Changing a nanobody at its interface with a DUF7508 protein

The target is a bacterial DUF7508 domain-containing protein, and the binder is a 118-residue nanobody, numbered sequentially rather than by an antibody scheme. All structures here are modeled, so every effect on binding is a prediction, not a measurement.

Target sequence: MPIRKPWISFDPSQLRRLPAALGVYELGDEEGNVIYIGCAGGRDAFGLRGRIAHHFDPAQESNPVIRERARLYRYEVNSSYMTRWSELLTLYREEHGRLPEGNEAAPGELPPLGRFHWTRQG

Starting design: QVQLQESGGGLVQAGGSLRLSCAASAALSSSDDVGWYRQAPGKERAAAAAALSGGPDRAADSVKGRFTISRDNAKNTVYLQMNSLKPEDTAVYYCAALRLGSVVRFYWGQGTQVTVSS

Folding the sequences together gives this model.
Amino acid sequence: MPIRKPWISFDPSQLRRLPAALGVYELGDEEGNVIYIGCAGGRDAFGLRGRIAHHFDPAQESNPVIRERARLYRYEVNSSYMTRWSELLTLYREEHGRLPEGNEAAPGELPPLGRFHWTRQG
Amino acid sequence: QVQLQESGGGLVQAGGSLRLSCAASAALSSSDDVGWYRQAPGKERAAAAAALSGGPDRAADSVKGRFTISRDNAKNTVYLQMNSLKPEDTAVYYCAALRLGSVVRFYWGQGTQVTVSS
């Protein structure tokens, strides 16, 4: 299942409302196309809040696709973030024939990818 | 602009304790997130502990019960109390802050070496 939440425009004054919890997220360009799928795991001190804030800080974000194109985000709090992250990437690849451009720009930051059973449901 | 400077690192025997300090050049509020990362040789930097605005403190599973984060806002200082140290705790420890408000900014310290001998 993809993330079925409305896009949120990045606004630094609203970041306090973003939970510092573990989970998964998507970044979108100004047209609402998914450009990156990521997670905030146990290695992330500030959780989803810190990961998303980092992506929208040009001095910190080294991924050129994200730095140039990210405008929107959406997220899901999820303690099983590793499995969910792999699922979102696999679903995207099945639908589009590739990973999001931001993920392809940073292939060393991918989870182990395998087949999820989502396609067997239809 | 905030600068963060760590101190208190060094060489310690396994089972020992250290207290790391992180001095901030300007006030950090209780609304900001503060934390400690560490980077062991040959590994990626990872969170050790964090004090989060609007949530409970967090610690990596490998340090739970042994490391405690605290802060003294009057001194603009963040602490990491490290007890029952193990050789696998050997790393460079970095103080970090995420300031929240109309402008969101990350700040990183320069790091302090902790070496735990067996």

The nanobody sits against a target loop running from Gly42 to Gly47 and the helix that follows it. The binder's Asp33 (CDR1), Ala50 and Leu52 (CDR2), and Ala96, Leu98 and Phe106 (CDR3) surround the target's Phe46. Framework residues meet the target's Arg43 and Ala45, while CDR3 reaches across to another target helix carrying Pro12, Leu15 and Arg16. Each step below changes the running best and is compared with it.

Step 1. A96V/F106Y changes CDR3, where Ala96 touches the target's Phe46 and Phe106 lies against its Phe46, Gly50, Ala53, His54 and Gln60. The result is predicted to bind more tightly and becomes the running best. Both residues keep their partners, and Tyr106 adds a hydrogen bond to the target's Gly50 backbone. That bond, valine's extra bulk, or both may be responsible.

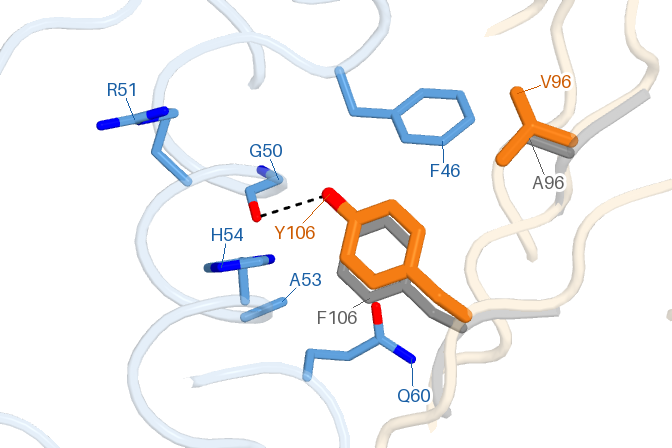
F106Y/A96V near target Phe46, Gly50 and His54, with old side chains gray, new ones orange and target residues blue. Dashes in these pictures mark polar contacts in a single prediction; the discussion ignores those that don't recur across predictions.

Step 2. In A50F/V96W/S102V, Ala50 contacts the target's Ala45 and Phe46, Val96 contacts Phe46, and Ser102 grazes Pro12. The predicted binding call is a large loss. No reliable arrangement of the complex emerges. Two big rings may overcrowd the space around Phe46, though no single change can be blamed.

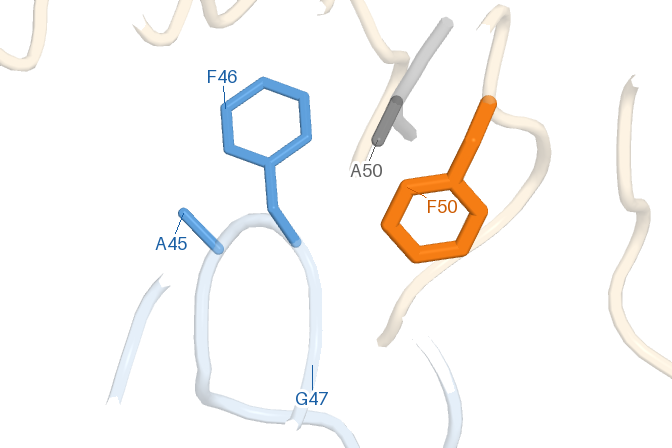
A50F beside target Ala45, Phe46 and Gly47.

Step 3. The change is L52E, at a CDR2 leucine resting against the target's Ala20 and Phe46. The modeled hold on the target is looser. Glu52 still reaches Ala20 but loses Phe46, probably because a carboxylate is a poor substitute for hydrocarbon beside an aromatic ring.

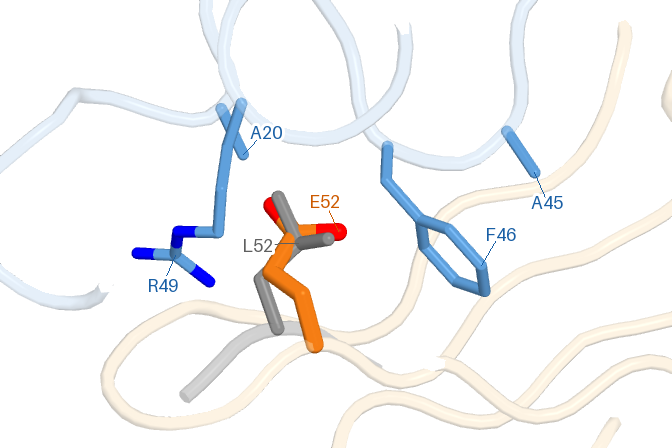
L52E with target Ala20, Phe46 and Arg49.

Step 4. Y106P replaces the ring that spans the target's Phe46, Gly50, Ala53, His54 and Gln60 and bonds to the Gly50 backbone. It is expected to weaken the complex. Pro106 touches only the target's Ala45 and Gly50, and the framework's contacts rearrange, with binder Ala47 losing its backbone bond to target Arg43. Proline likely covers too little of the helix.

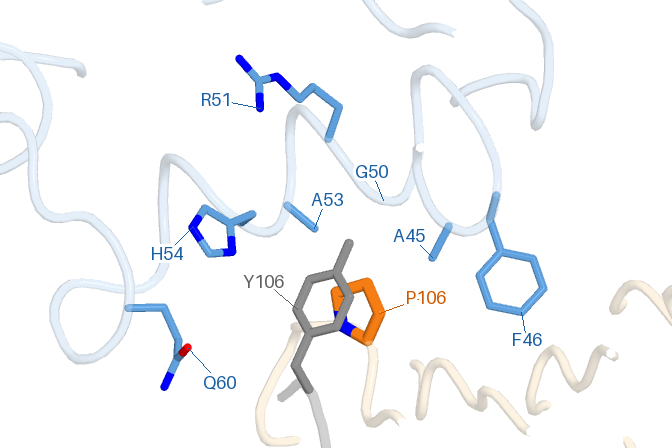
Y106P with target Ala45, Phe46, Gly50 and His54.

Step 5. D33Y alters the CDR1 aspartate that touches the target's Phe46 and forms a salt bridge with its Arg49. On this prediction, binding would be much weaker. The variant cannot be placed with confidence. Tyrosine gives up the charge and is probably too bulky for this spot.

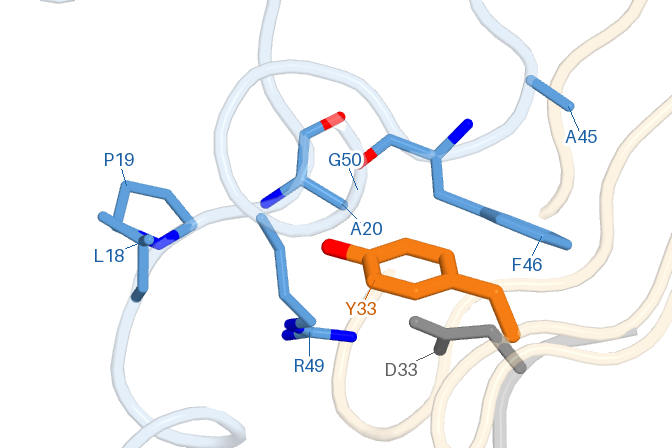
D33Y laid onto the earlier design's pose, near target Phe46 and Arg49.

Step 6. L100I is evaluated at a CDR3 leucine touching the target's Leu15, Arg16 and Arg49. The resulting nanobody is a tighter predicted binder and becomes the running best. Ile100 keeps those partners, adds the target's Pro12, and bonds through its backbone to Arg16, while binder Val104 leaves Pro12 and Leu15. Branching nearer the backbone may seat the loop better on this helix.

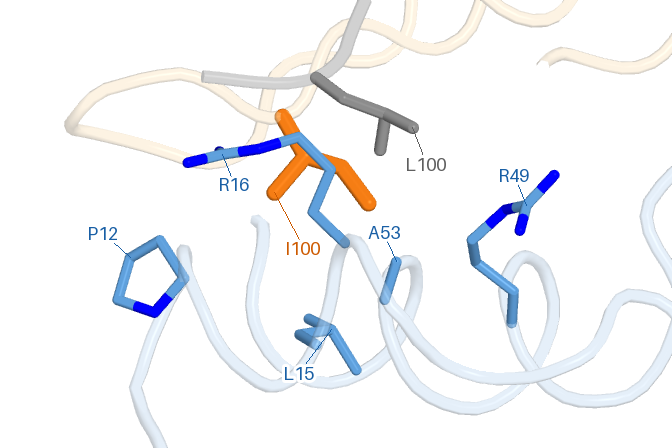
L100I with target Pro12, Leu15, Arg16 and Arg49.

Step 7. Y106W exchanges the tyrosine that now lies against the target's Phe46, Gly50, His54 and Gln60 and hydrogen-bonds to Gly50 and Asp57. The computed call is a loss. Trp106 covers the same residues, but the Gly50 bond disappears, as does one between binder Trp108 and target Gln60. The larger ring seems to disturb its surroundings without reaching anything new.

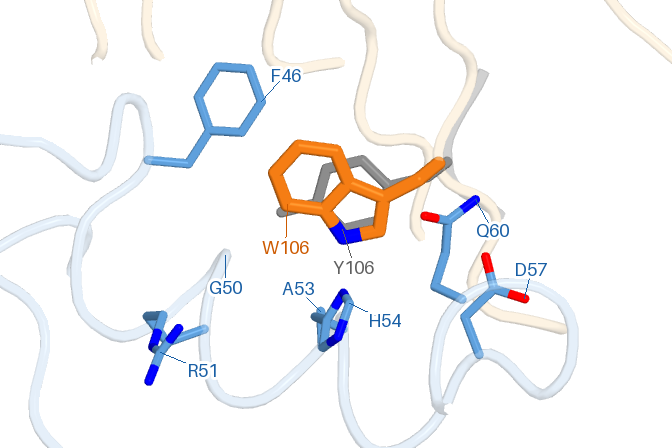
Y106W with target Phe46, Gly50, His54 and Gln60.

Step 8. The changes are D33N/L52I/R58K. Asp33 pairs with the target's Arg49, Leu52 touches its Ala20 and Phe46, and Arg58 bonds to its backbone at Asp44 and Ala45. The predicted hold is tighter, and all three changes enter the running best. Asn33 hydrogen-bonds to Arg49, Ile52 keeps leucine's partners, and Lys58 bonds to the Ala20 backbone instead. Binder Val104 and Arg105 also gain contact with target Asp57, the latter by a salt bridge. The credit cannot be divided among the changes.

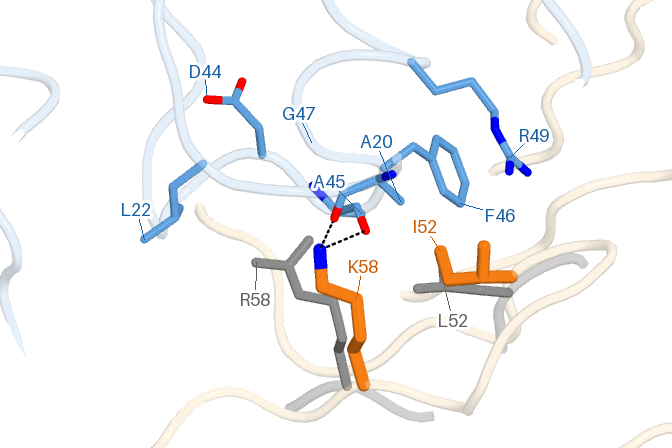
R58K/L52I with target Ala20, Asp44, Ala45 and Phe46.

Step 9. I52F/V104S alters Ile52, beside the target's Ala20 and Phe46, and Val104, which now nestles among its Phe10, Ala53, Phe56 and Asp57. The pair is expected to weaken the complex greatly. Modeling yields no trustworthy placement. Phenylalanine may crowd its site, serine may leave a largely hydrophobic patch poorly covered, or both.

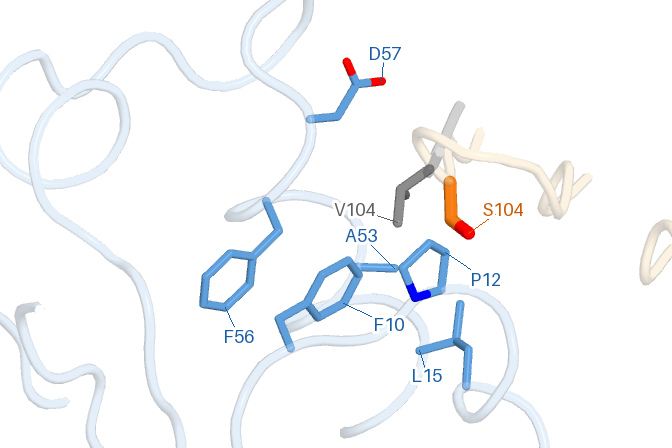
V104S with target Phe10, Ala53, Phe56 and Asp57.

Step 10. L98Q replaces the CDR3 leucine lying against the target's Phe46 and Ala53. On this prediction, binding would be far weaker. No dependable complex is found. A polar amide between nonpolar neighbors would probably shed water without finding hydrogen-bond partners in return.

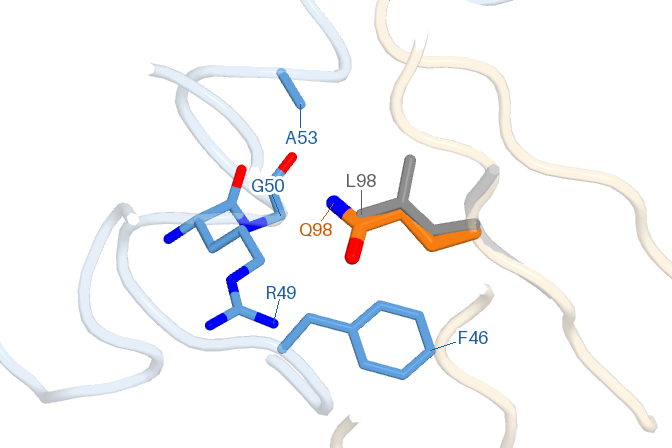
L98Q laid onto the earlier design's pose, near target Phe46 and Ala53.

Step 11. L98F/Y106V changes that same leucine and the tyrosine covering the target's Phe46, Gly50, His54 and Gln60. The result is modeled as a much looser binder. Phe98 adds contact with the target's Arg49 and Gly50, but Val106 keeps only Gln60 and Asp57 as partners. Losing the ring at 106 is a plausible cause, though Phe98 may also fit badly.

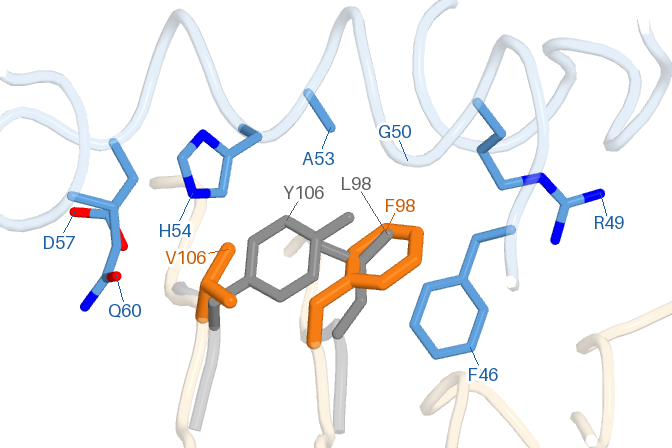
Y106V/L98F with target Phe46, Gly50, His54 and Gln60.

Step 12. In N33E/K58F/V96A, Asn33 bonds to the target's Arg49, Lys58 bonds to its Ala20 backbone, and Val96 touches its Phe46. The predicted call is a large loss. Glu33 makes a salt bridge with Arg49, but Phe58 trades the hydrogen bond for contact with target Ala45, and Ala96 hardly reaches Phe46. Binder Gly101 also loses its backbone bond to target Arg16. These losses apparently outweigh the new charge pair.

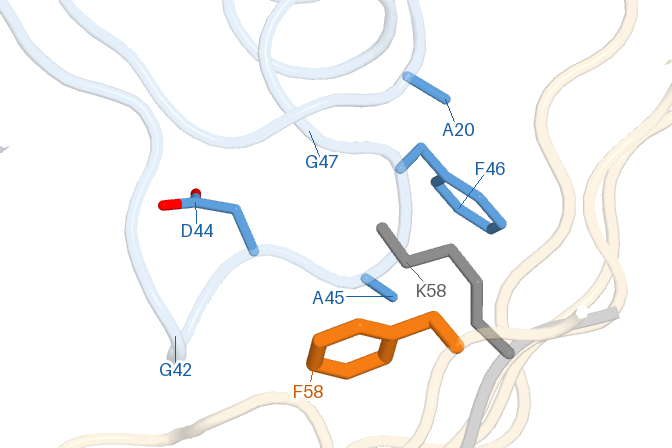
K58F with target Ala20, Asp44 and Ala45.

Step 13. The change is L98R, again at the leucine between the target's Phe46 and Ala53. The computed hold is far looser. The model offers no convincing way for the proteins to meet. Arginine would bring a long, charged chain into a nonpolar site near the target's own Arg49, so as with glutamine, polarity is a likely problem.

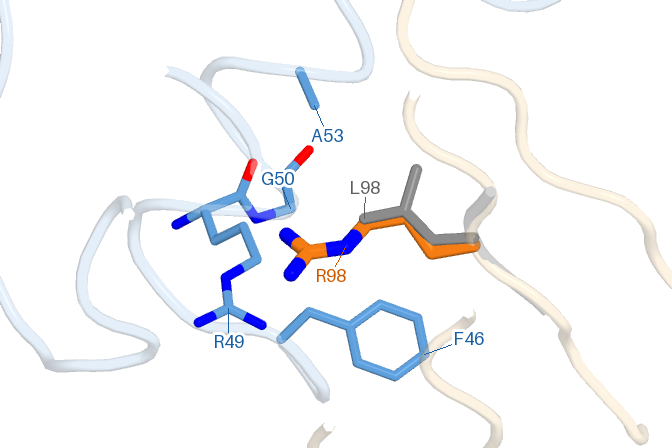
L98R laid onto the earlier design's pose, near target Phe46, Arg49 and Ala53.

Step 14. K58L/V96D/G101S alters Lys58, bonded to the target's Ala20 backbone, Val96, against its Phe46, and Gly101, whose backbone bonds to its Arg16. The set is expected to weaken the complex sharply. Ser101 keeps its bond, but Leu58 merely touches Ala20, Asp96 only skims Phe46, and the framework loses contacts with target Arg43. Both the charge beside Phe46 and the missing lysine bond could be costly.

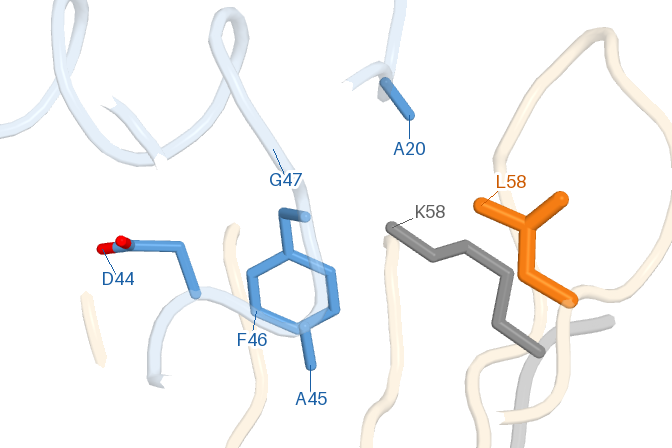
K58L with target Ala20, Asp44 and Ala45.

Step 15. N33D/S102T/Y106F changes Asn33, bonded to the target's Arg49, Ser102, just brushing its Pro12, and Tyr106, bonded to its Gly50. On this prediction, binding would be about the same, and the running best stays. Asp33 restores the Arg49 salt bridge, Thr102 remains peripheral, and Phe106 covers the helix without the Gly50 bond. Binder Arg105 loses its salt bridge to target Asp57. Neither the amide at 33 nor the hydroxyl at 106 looks essential, though effects may cancel.

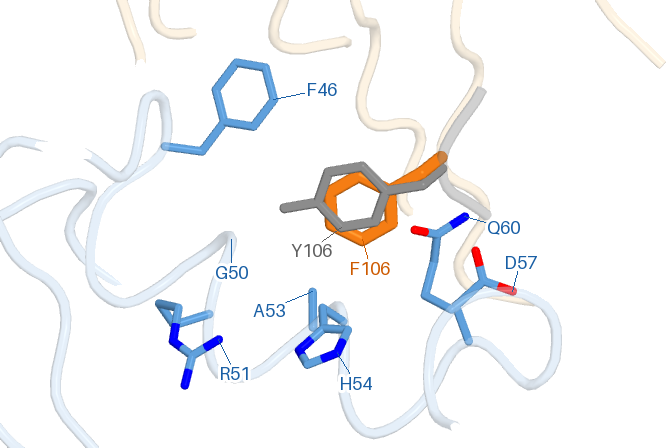
Y106F with target Phe46, Gly50, Ala53 and His54.

Step 16. I52K is evaluated at the isoleucine touching the target's Ala20 and Phe46. It gives a much looser predicted binder. Lys52 leaves Phe46 and only grazes the target's Ala20 and Arg49, while binder Ser53 loses its backbone bond to Arg49. Taken with the earlier glutamate, this suggests that neither charge suits the position.

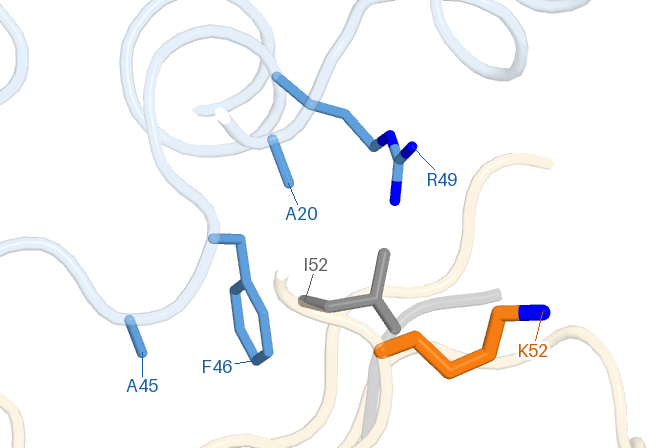
I52K with target Ala20, Phe46 and Arg49.

Step 17. In N33D/V96A/Y106F, Asn33 bonds to the target's Arg49, and Val96 and Tyr106 both touch its Phe46. The computed call is a loss. Asp33 and Phe106 behave much as in step 15, and Ala96 still touches Phe46, but binder Gly101 and Val104 lose contacts with the target. Since step 15 shares the other two changes, shrinking Val96 is the likeliest cause, although that step also carried Thr102.

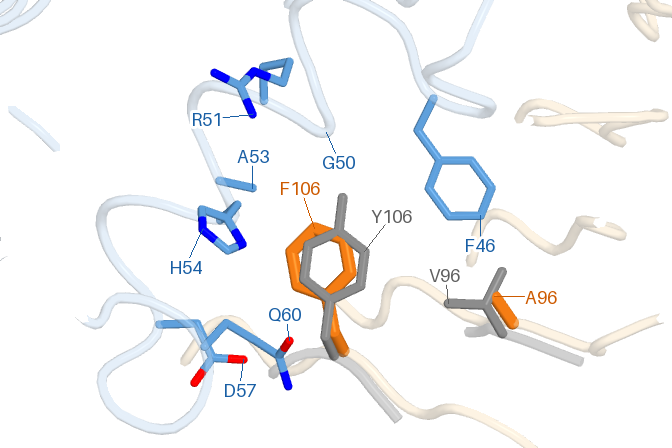
Y106F/V96A with target Phe46, Gly50 and His54.

Step 18. The change is S53A, at a CDR2 serine whose backbone bonds to the target's Arg49. The predicted hold is neither tighter nor looser, so the serine stays. Ala53 of the binder makes the same bond, which presumably needs no help from the side-chain hydroxyl.

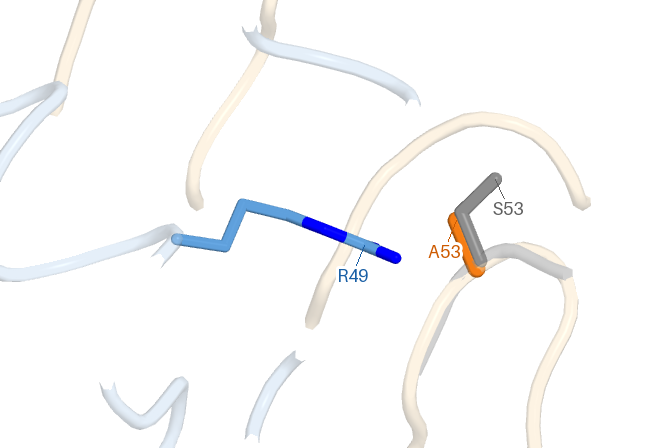
S53A beside target Arg49.

Step 19. V34G/R105M alters Val34 in CDR1, which scarcely meets the target's Phe46, and Arg105 in CDR3, which forms a salt bridge with its Asp57. The pair is expected to weaken the complex severely. Met105 only brushes Asp57, and binder Val104 loses target Phe56. The salt bridge also vanishes in step 15 with no net penalty, so glycine may contribute by loosening the nanobody's own structure, which these contacts cannot show.

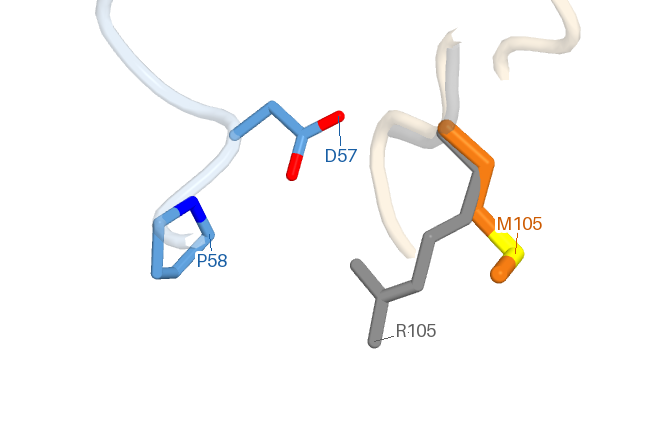
R105M with target Asp57 and Pro58.

The best design overall comes from step 8. It carries D33N/L52I/R58K/A96V/L100I/F106Y, has a confidently modeled interface, and is predicted to bind far better than the start.

Final design: QVQLQESGGGLVQAGGSLRLSCAASAALSSSDNVGWYRQAPGKERAAAAAAISGGPDKAADSVKGRFTISRDNAKNTVYLQMNSLKPEDTAVYYCVALRIGSVVRYYWGQGTQVTVSS

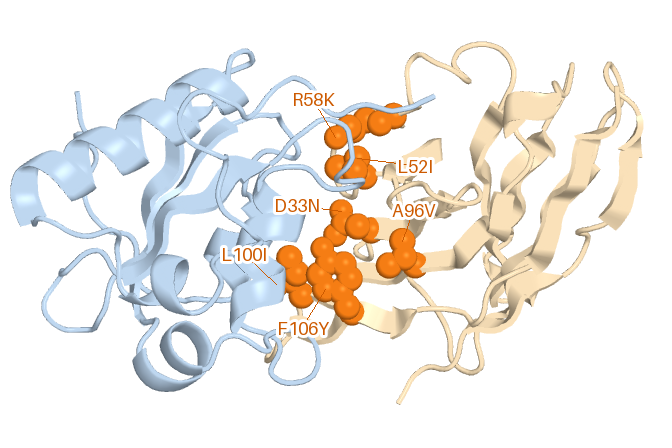
The whole final complex, with the target pale blue, the binder pale orange and side chains that differ from the start as orange spheres.

The predictions favor a close-fitting, mostly nonpolar collar around the target's Phe46. On the binder, that means isoleucine or leucine at 52, leucine at 98, probably valine at 96, and tyrosine or phenylalanine at 106 to cover the adjoining helix. Alanine at 50 belongs to this collar too, though its only replacement comes with other changes. Isoleucine at 100 is favored against the target's Pro12, Leu15 and Arg16, and binder Val104 covers the patch at Phe10 and Phe56.

Around that center, the favored designs have asparagine or aspartate at 33 facing the target's Arg49, lysine at 58 bonding to its backbone, and arginine at 105 near its Asp57, although the evidence for 58 and 105 comes only from combined changes. The framework's Tyr37 and Ala47 bond to the target loop's backbone, while positions 53 and 102 appear to tolerate small substitutions. The predictions argue against charge at 52, polar side chains at 98, tyrosine at 33, and either removing or enlarging the ring at 106.